Scientist: A tryptophan on the target's first helix sits amid the site, with both binder helices against it. The target is an archaeal polymerase nucleotidyl transferase domain-containing protein: MSLDYFKEEWERRINMLKNARQYLKVIKRVCVNEISAECKVILFGSVARGNYRLDSDVDVLVIVPNIKDEWDRSKISVKLHKAINAWDPFEIHVITPEEYKNWYSKFIDIWEEIT

The starting design is a 68-residue minibinder: QPFMSRKAGRRLYYRTQREAFLAMAPELRAELERRLASGEAAGDPAAQRRLQHDLRTVNLLIPMAQLQ

Co-folded model of the target and the binder:
């Protein structure tokens, strides 16, 4: 592999990690306007802590009421990825308020709500 | 967690790249520096530019791989 391939991949990834909040504001806007007015977007993990690495993800909770099934969850995820025109490094977790309360909130130490 | 996500595989991919690069980077930098100092590319401007570009790239990648 040429060094130039690593440079391109790494620069893109780090730029998105560094500027993650700009992408997440787009996610919030699209979620509220096109999916649910009650949508909440929460950044957590190493980007929220401020200690991300090259191999970090942008960890995102998108909390949407009334998710019917895994297909509905997947369609929302695809829509949000398309809205920011990016997949890697974003890890978008589309969840219900109940899933947040019962599972995710137990494992999240530092987080930031995107308004 | 019965399904491995493509994102988990990509995180491992970049971690593996980072770790492998950091393990070899001192020797790679030293080799590029030696080739530039030896004059082996003297009289071949394209070869010299490639060596200089690769050295600048290694020097850029090291802090990116160490990012905390």
């Amino acid at each position: 592999m040429s060094l130039d391939y690593f440079k391109e991949e790494w620069e893109r990834r780090i730029n998105m990690l560094k500027n993650a909040r700009q992408y997440l504001k787009v996610i919030k806007r699209v979620c509220v306007n096109e999916i649910s007015a009650e949508c909440k977007v929460i950044l957590f993990g190493s980007v929220a802590r401020g200690n991300y690495r090259l191999d970090s993800d942008v960890d995102v909770l998108v909390i949407v009421p009334n998710i019917k099934d895994e297909w509905d969850r997947s369609k929302i995820s695809v829509k949000l990825h398309k809205a920011i025109n990016a997949w890697d490094p974003f890890e978008i977790h589309v969840i219900t308020p109940e899933e947040y309360k019962n599972w995710y909130s137990k494992f999240i130490d530092i987080w930031e709500e995107i308004t | 967690q019965p399904f491995m996500s493509r994102k988990a595989g990509r995180r491992l991919y970049y971690r593996t790249q980072r770790e492998a690069f950091l393990a070899m980077a001192p020797e790679l930098r030293a080799e590029l520096e030696r080739r530039l100092a030896s004059g082996e590319a003297a009289g071949d401007p394209a070869a010299q530019r490639r060596l200089q570009h690769d050295l600048r790239t290694v020097n850029l990648l090291i802090p990116m791989a160490q990012l905390q």

Colleague: Every structure and outcome here is a prediction, with no binding measurement behind it. Each mutant is compared with the parent sequence, the best design so far.

Scientist: In the binder's first helix, R10 forms a salt bridge with target D88, close to target R12, and R15 forms one with target D55. Does R10K with R15E compromise recognition?

Colleague: Yes, predicted recognition is compromised, and no reliable bound structure emerges. Glutamate beside target D55 probably turns attraction into repulsion, though either swap could contribute.

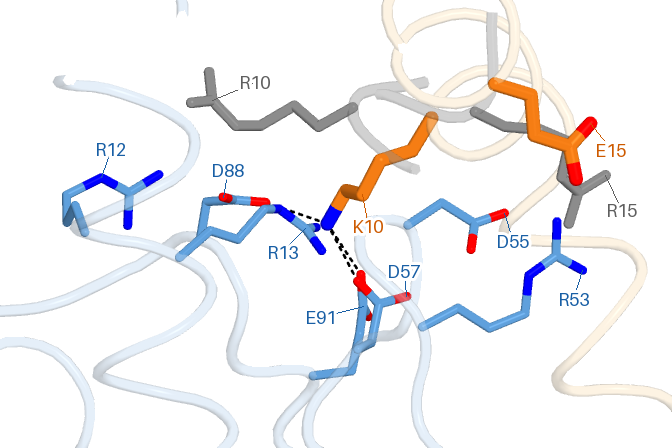
R10K and R15E near target R12, D55 and D88, with old side chains gray, new ones orange and target residues blue. Dashes in these pictures mark polar contacts in a single prediction; the text counts only contacts that most of the models share.

Scientist: On the same helix, Y14 hydrogen-bonds to target R12 and lies against R13 and D55. What would you expect Y14F to do to binding?

Colleague: Probably weaken it. The binder's placement becomes uncertain. Only the hydroxyl is removed, which suggests it helps anchor this design among charged target residues.

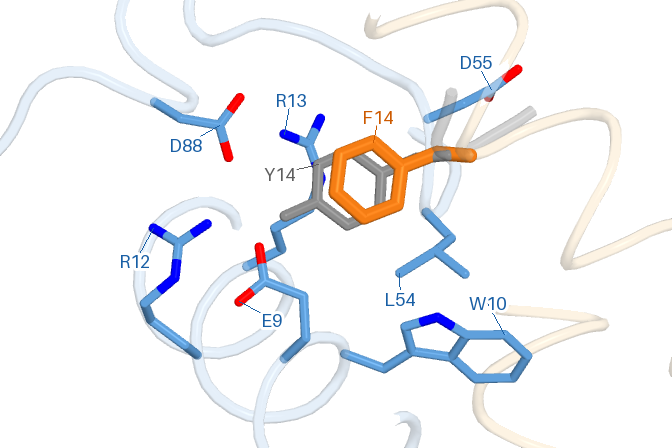
Y14F beside target R12, R13 and D55.

Scientist: S5, in the binder's opening loop, grazes target E91, and binder R10 still pairs with target D88. How does S5K with R10N fare?

Colleague: It is predicted to fare better and becomes the parent sequence. K5 has no lasting contact, and N10 only brushes target D88. Removing a positive charge near target R12 may relieve repulsion, but the swaps come together.

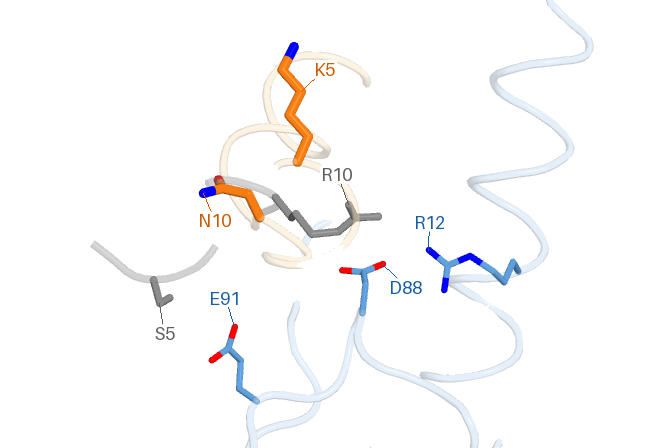
S5K and R10N with target R12, D88 and E91.

Scientist: Binder loop residue K7 now just reaches target W87, while A20 in the first helix has no regular partner. Verdict on K7H with A20G?

Colleague: Beneficial in the model, so both are kept. Neither new residue holds a contact in this mutant, leaving the gain unexplained.

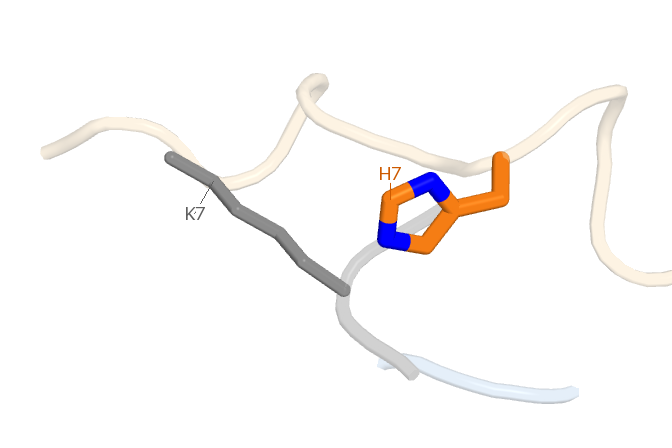
K7H, with the old binder laid onto the new pose.

Scientist: Binder Y14 now hydrogen-bonds to target E9 and R12 and touches W10, R13 and D55. Binder R15 also rests on D55. So if I introduce Y14L and R15N, does binding go down?

Colleague: Yes, predicted binding drops sharply, with no dependable docking. Leucine lacks the ring and hydroxyl, and asparagine the reach and charge, so both may loosen the grip around target D55.

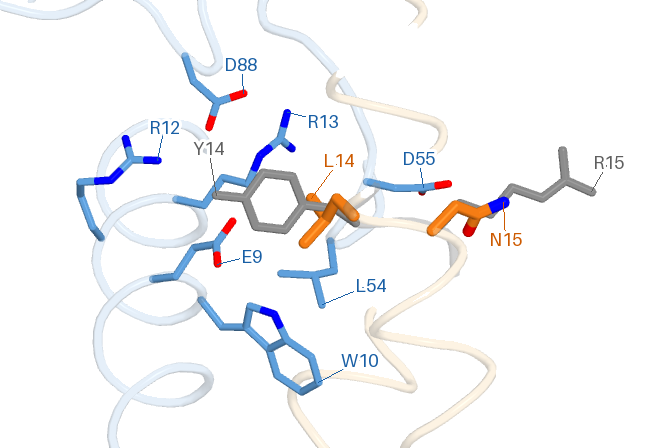
Y14L and R15N near target E9, W10, R12, R13 and D55.

Scientist: L60, in the binder's second helix, leans on target K7. Does L60D compromise recognition?

Colleague: No, modelled recognition improves, and the swap is carried forward. D60 keeps that contact and adds a salt bridge, although binder V58 leaves target L3. An acid probably suits the lysine better because it also engages the charged tip.

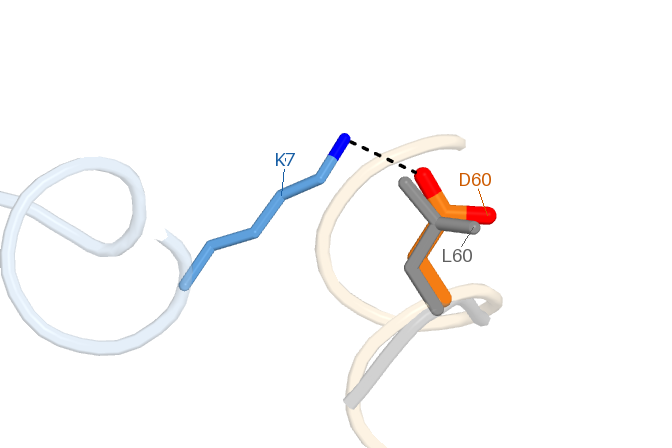
L60D beside target K7.

Scientist: Binder A8, in the first helix, has no stable contact, and D54, in the second, skims target L3. What should A8P with D54Y do to binding strength?

Colleague: It is expected to weaken it greatly. No convincing complex forms. Proline might distort the start of its helix, or tyrosine might crowd target L3.

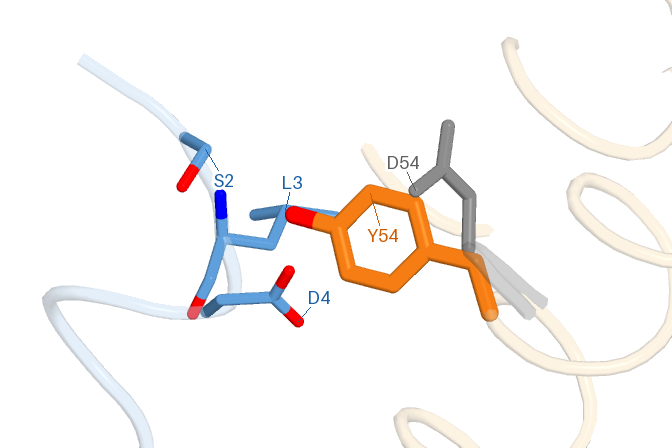
D54Y near target S2, L3 and D4, with the mutant laid onto the earlier pose.

Scientist: Binder F21, in the first helix, touches target W10, while M64, in the second, covers target W10, E11 and I14. How does F21L with M64E compare with the parent sequence?

Colleague: It fares far worse in the prediction and finds no settled position. The likely costs are losing a ring against the tryptophan and putting an acid on a greasy patch beside target E11.

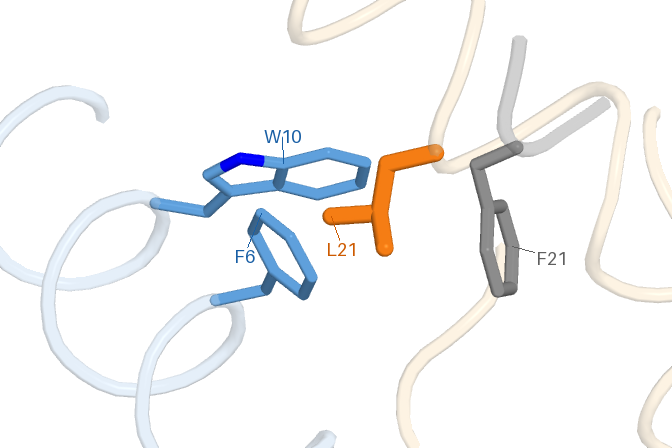
F21L near target F6 and W10, with the mutant laid onto the earlier pose.

Scientist: Binder R15 meets target D55, and F21 meets target W10. Verdict on R15I with F21L?

Colleague: Strongly detrimental, as computed, and again the docking is uncertain. Both mutants carrying F21L suffer, which casts suspicion on it, but isoleucine also removes a positive charge beside target D55.

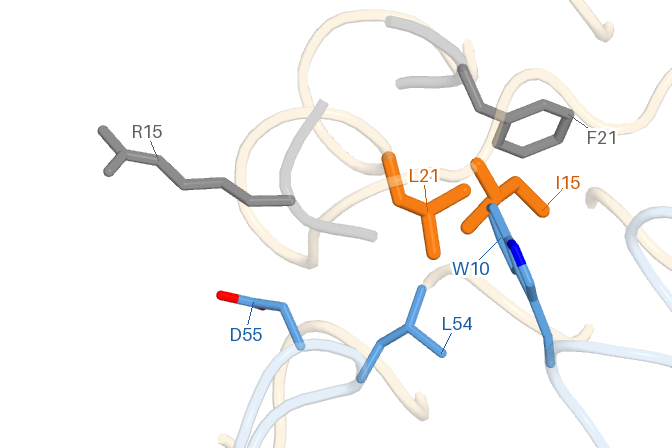
R15I and F21L near target W10, L54 and D55, with the mutant laid onto the earlier pose.

Scientist: T57, in the binder's second helix, sits against target L3 and K7, and binder A8 remains unengaged. If I introduce A8N and T57Y, does binding go down?

Colleague: Yes, it is predicted to drop steeply. N8 finds no partner, Y57 touches target L3, D4 and K7, and binder F3 gains target Y104. The added contacts don't explain the loss; tyrosine may simply be too bulky here.

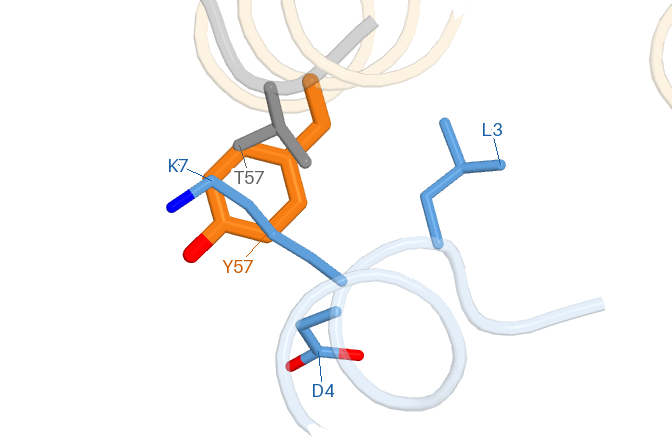
T57Y against target L3, D4 and K7.

Scientist: Q1 and M4, in the binder's opening loop, have no consistent contacts. Does Q1M with M4L compromise recognition?

Colleague: No, predicted recognition is essentially unaffected, and the parent sequence stays. M1 grazes target W103 and L4 stays free, probably too little contact to matter.

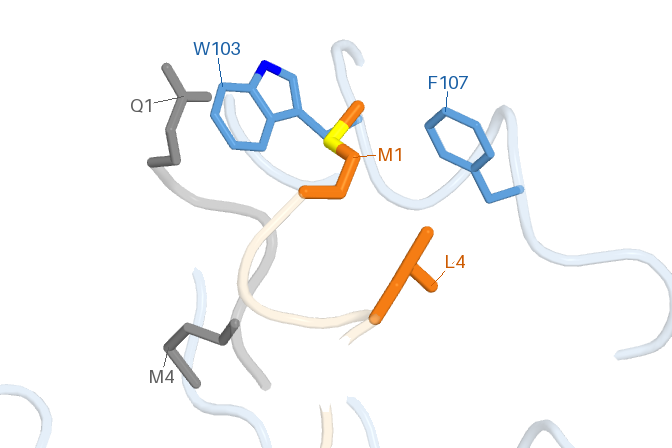
Q1M and M4L near target W103 and F107, with the old binder laid onto the new pose.

Scientist: Binder R11, in the first helix, touches target D57. L61, in the second, nestles among target L3, F6, K7 and W10. What do you expect from R11L with L61F?

Colleague: Probably much weaker binding. The model cannot place this mutant reliably. A rigid ring may overfill the hollow around binder position 61, and leucine gives up a charge suited to target D57.

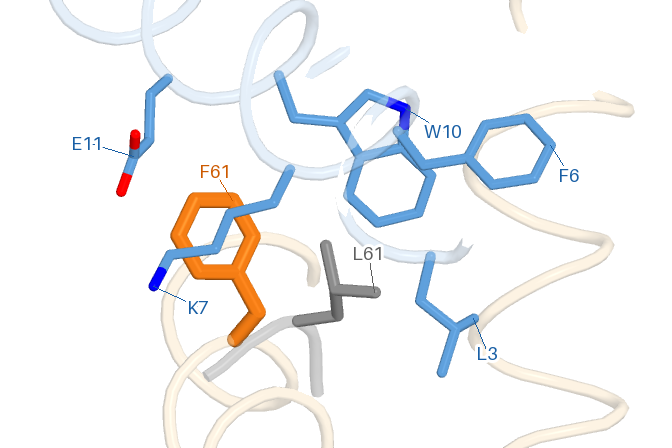
L61F among target L3, F6, K7 and W10, with the mutant laid onto the earlier pose.

Scientist: Binder loop residue R6 brushes target W87, and M64 spans target W10, E11 and I14. How does R6L with M64S fare?

Colleague: Far worse by prediction, with no trustworthy bound arrangement. Serine, like glutamate, probably cannot replace methionine's nonpolar cover, though neither swap appears alone.

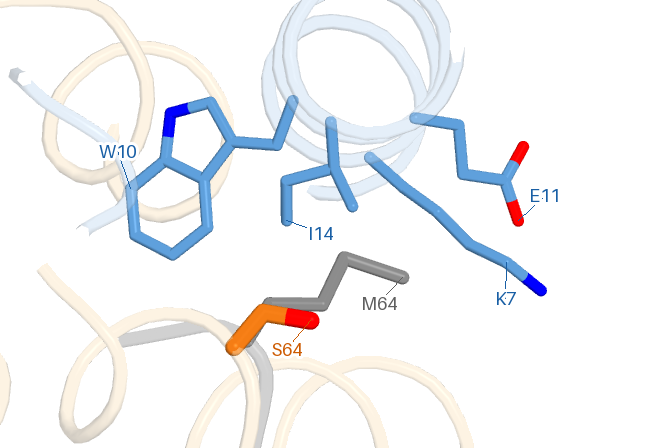
M64S near target W10, E11 and I14, with the mutant laid onto the earlier pose.

Scientist: Binder M4 still has no firm contact. Verdict on M4H?

Colleague: Detrimental, the prediction says. H4 has none either, while binder F3 gains target F44 and Y104. The loop may shift, but these contacts don't account for the decline.

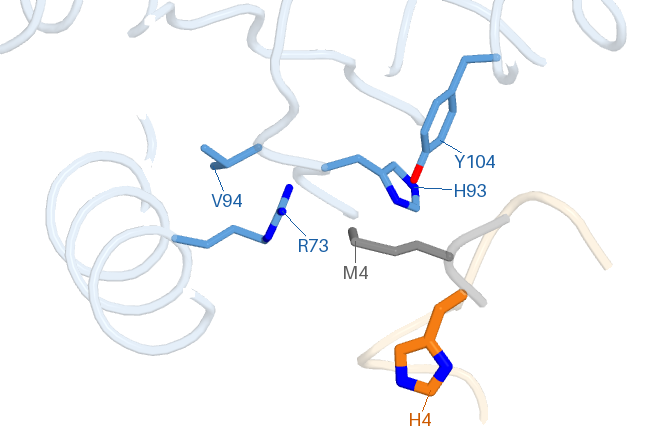
M4H with target R73, H93, V94 and Y104.

Scientist: In the binder's second helix, R50 has no lasting partner, and L61 contacts target L3, F6, K7 and W10. So if I introduce R50K and L61M, does binding go down?

Colleague: No, predicted binding goes up, and both join the parent sequence. M61 keeps the same neighbours. Binder K5 gains salt bridges to target D57 and D59, and binder Y13 a hydrogen bond to target E9, while binder Y14 loses its bonds to target E9 and R12. Flexible methionine may fit where phenylalanine would crowd, but R50K and the distant rearrangements could share the credit.

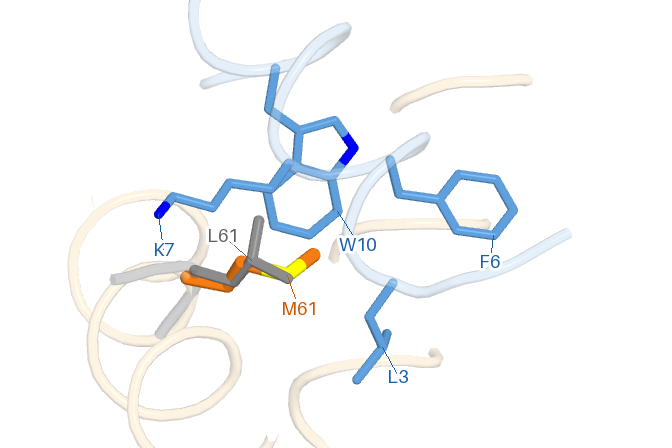
L61M among target L3, F6, K7 and W10.

Scientist: Binder K5 now bridges to target D57 and D59 and touches E91. Does reverting it with K5S compromise recognition?

Colleague: No, computed recognition is about the same, so K5 stays. S5 hydrogen-bonds to target E91. That may compensate, or the salt bridges may be worth little.

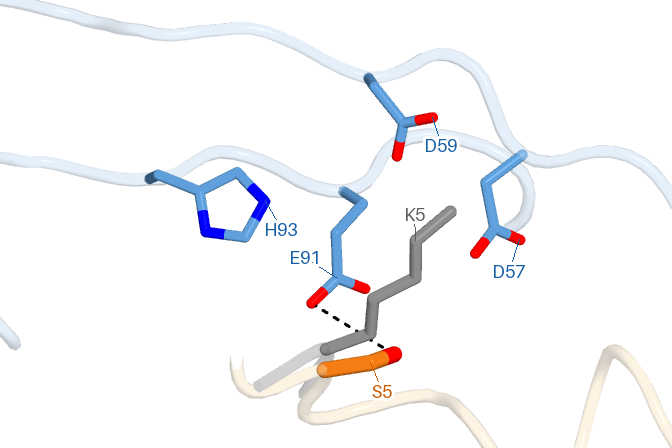
K5S near target D57, D59 and E91.

Scientist: Which design is best overall?

Colleague: The one carrying S5K, K7H, R10N, A20G, R50K, L60D and L61M. It is predicted to bind far better than the start, with a confidently modelled interface: QPFMKRHAGNRLYYRTQREGFLAMAPELRAELERRLASGEAAGDPAAQRKLQHDLRTVNDMIPMAQLQ

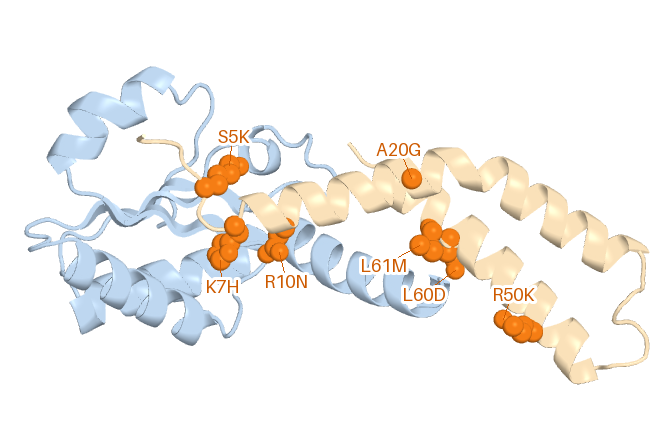
The final complex, target pale blue and binder pale orange, with side chains that differ from the start as orange spheres.

Scientist: What does this target want from a binder?

Colleague: The predictions favor nonpolar cover over target W10 and its neighbours L3, F6 and I14. The binder supplies that with aromatic F21 and flexible M61 and M64, with small T57 alongside. Around that patch, they favor polar partners: binder D60 for target K7, tyrosine at binder position 14, and binder R11, R15 and R18 facing target D55 and D57. Neutral N10 meets target D88 without bringing a positive charge near target R12.

They disfavor bulky rings at binder positions 57 and 61, polar residues at 64, a smaller side chain at 21, and losing the arginines at 11 and 15. Of these preferences, only those for D60 and Y14 rest on single swaps; the others are inferred from paired swaps or contacts.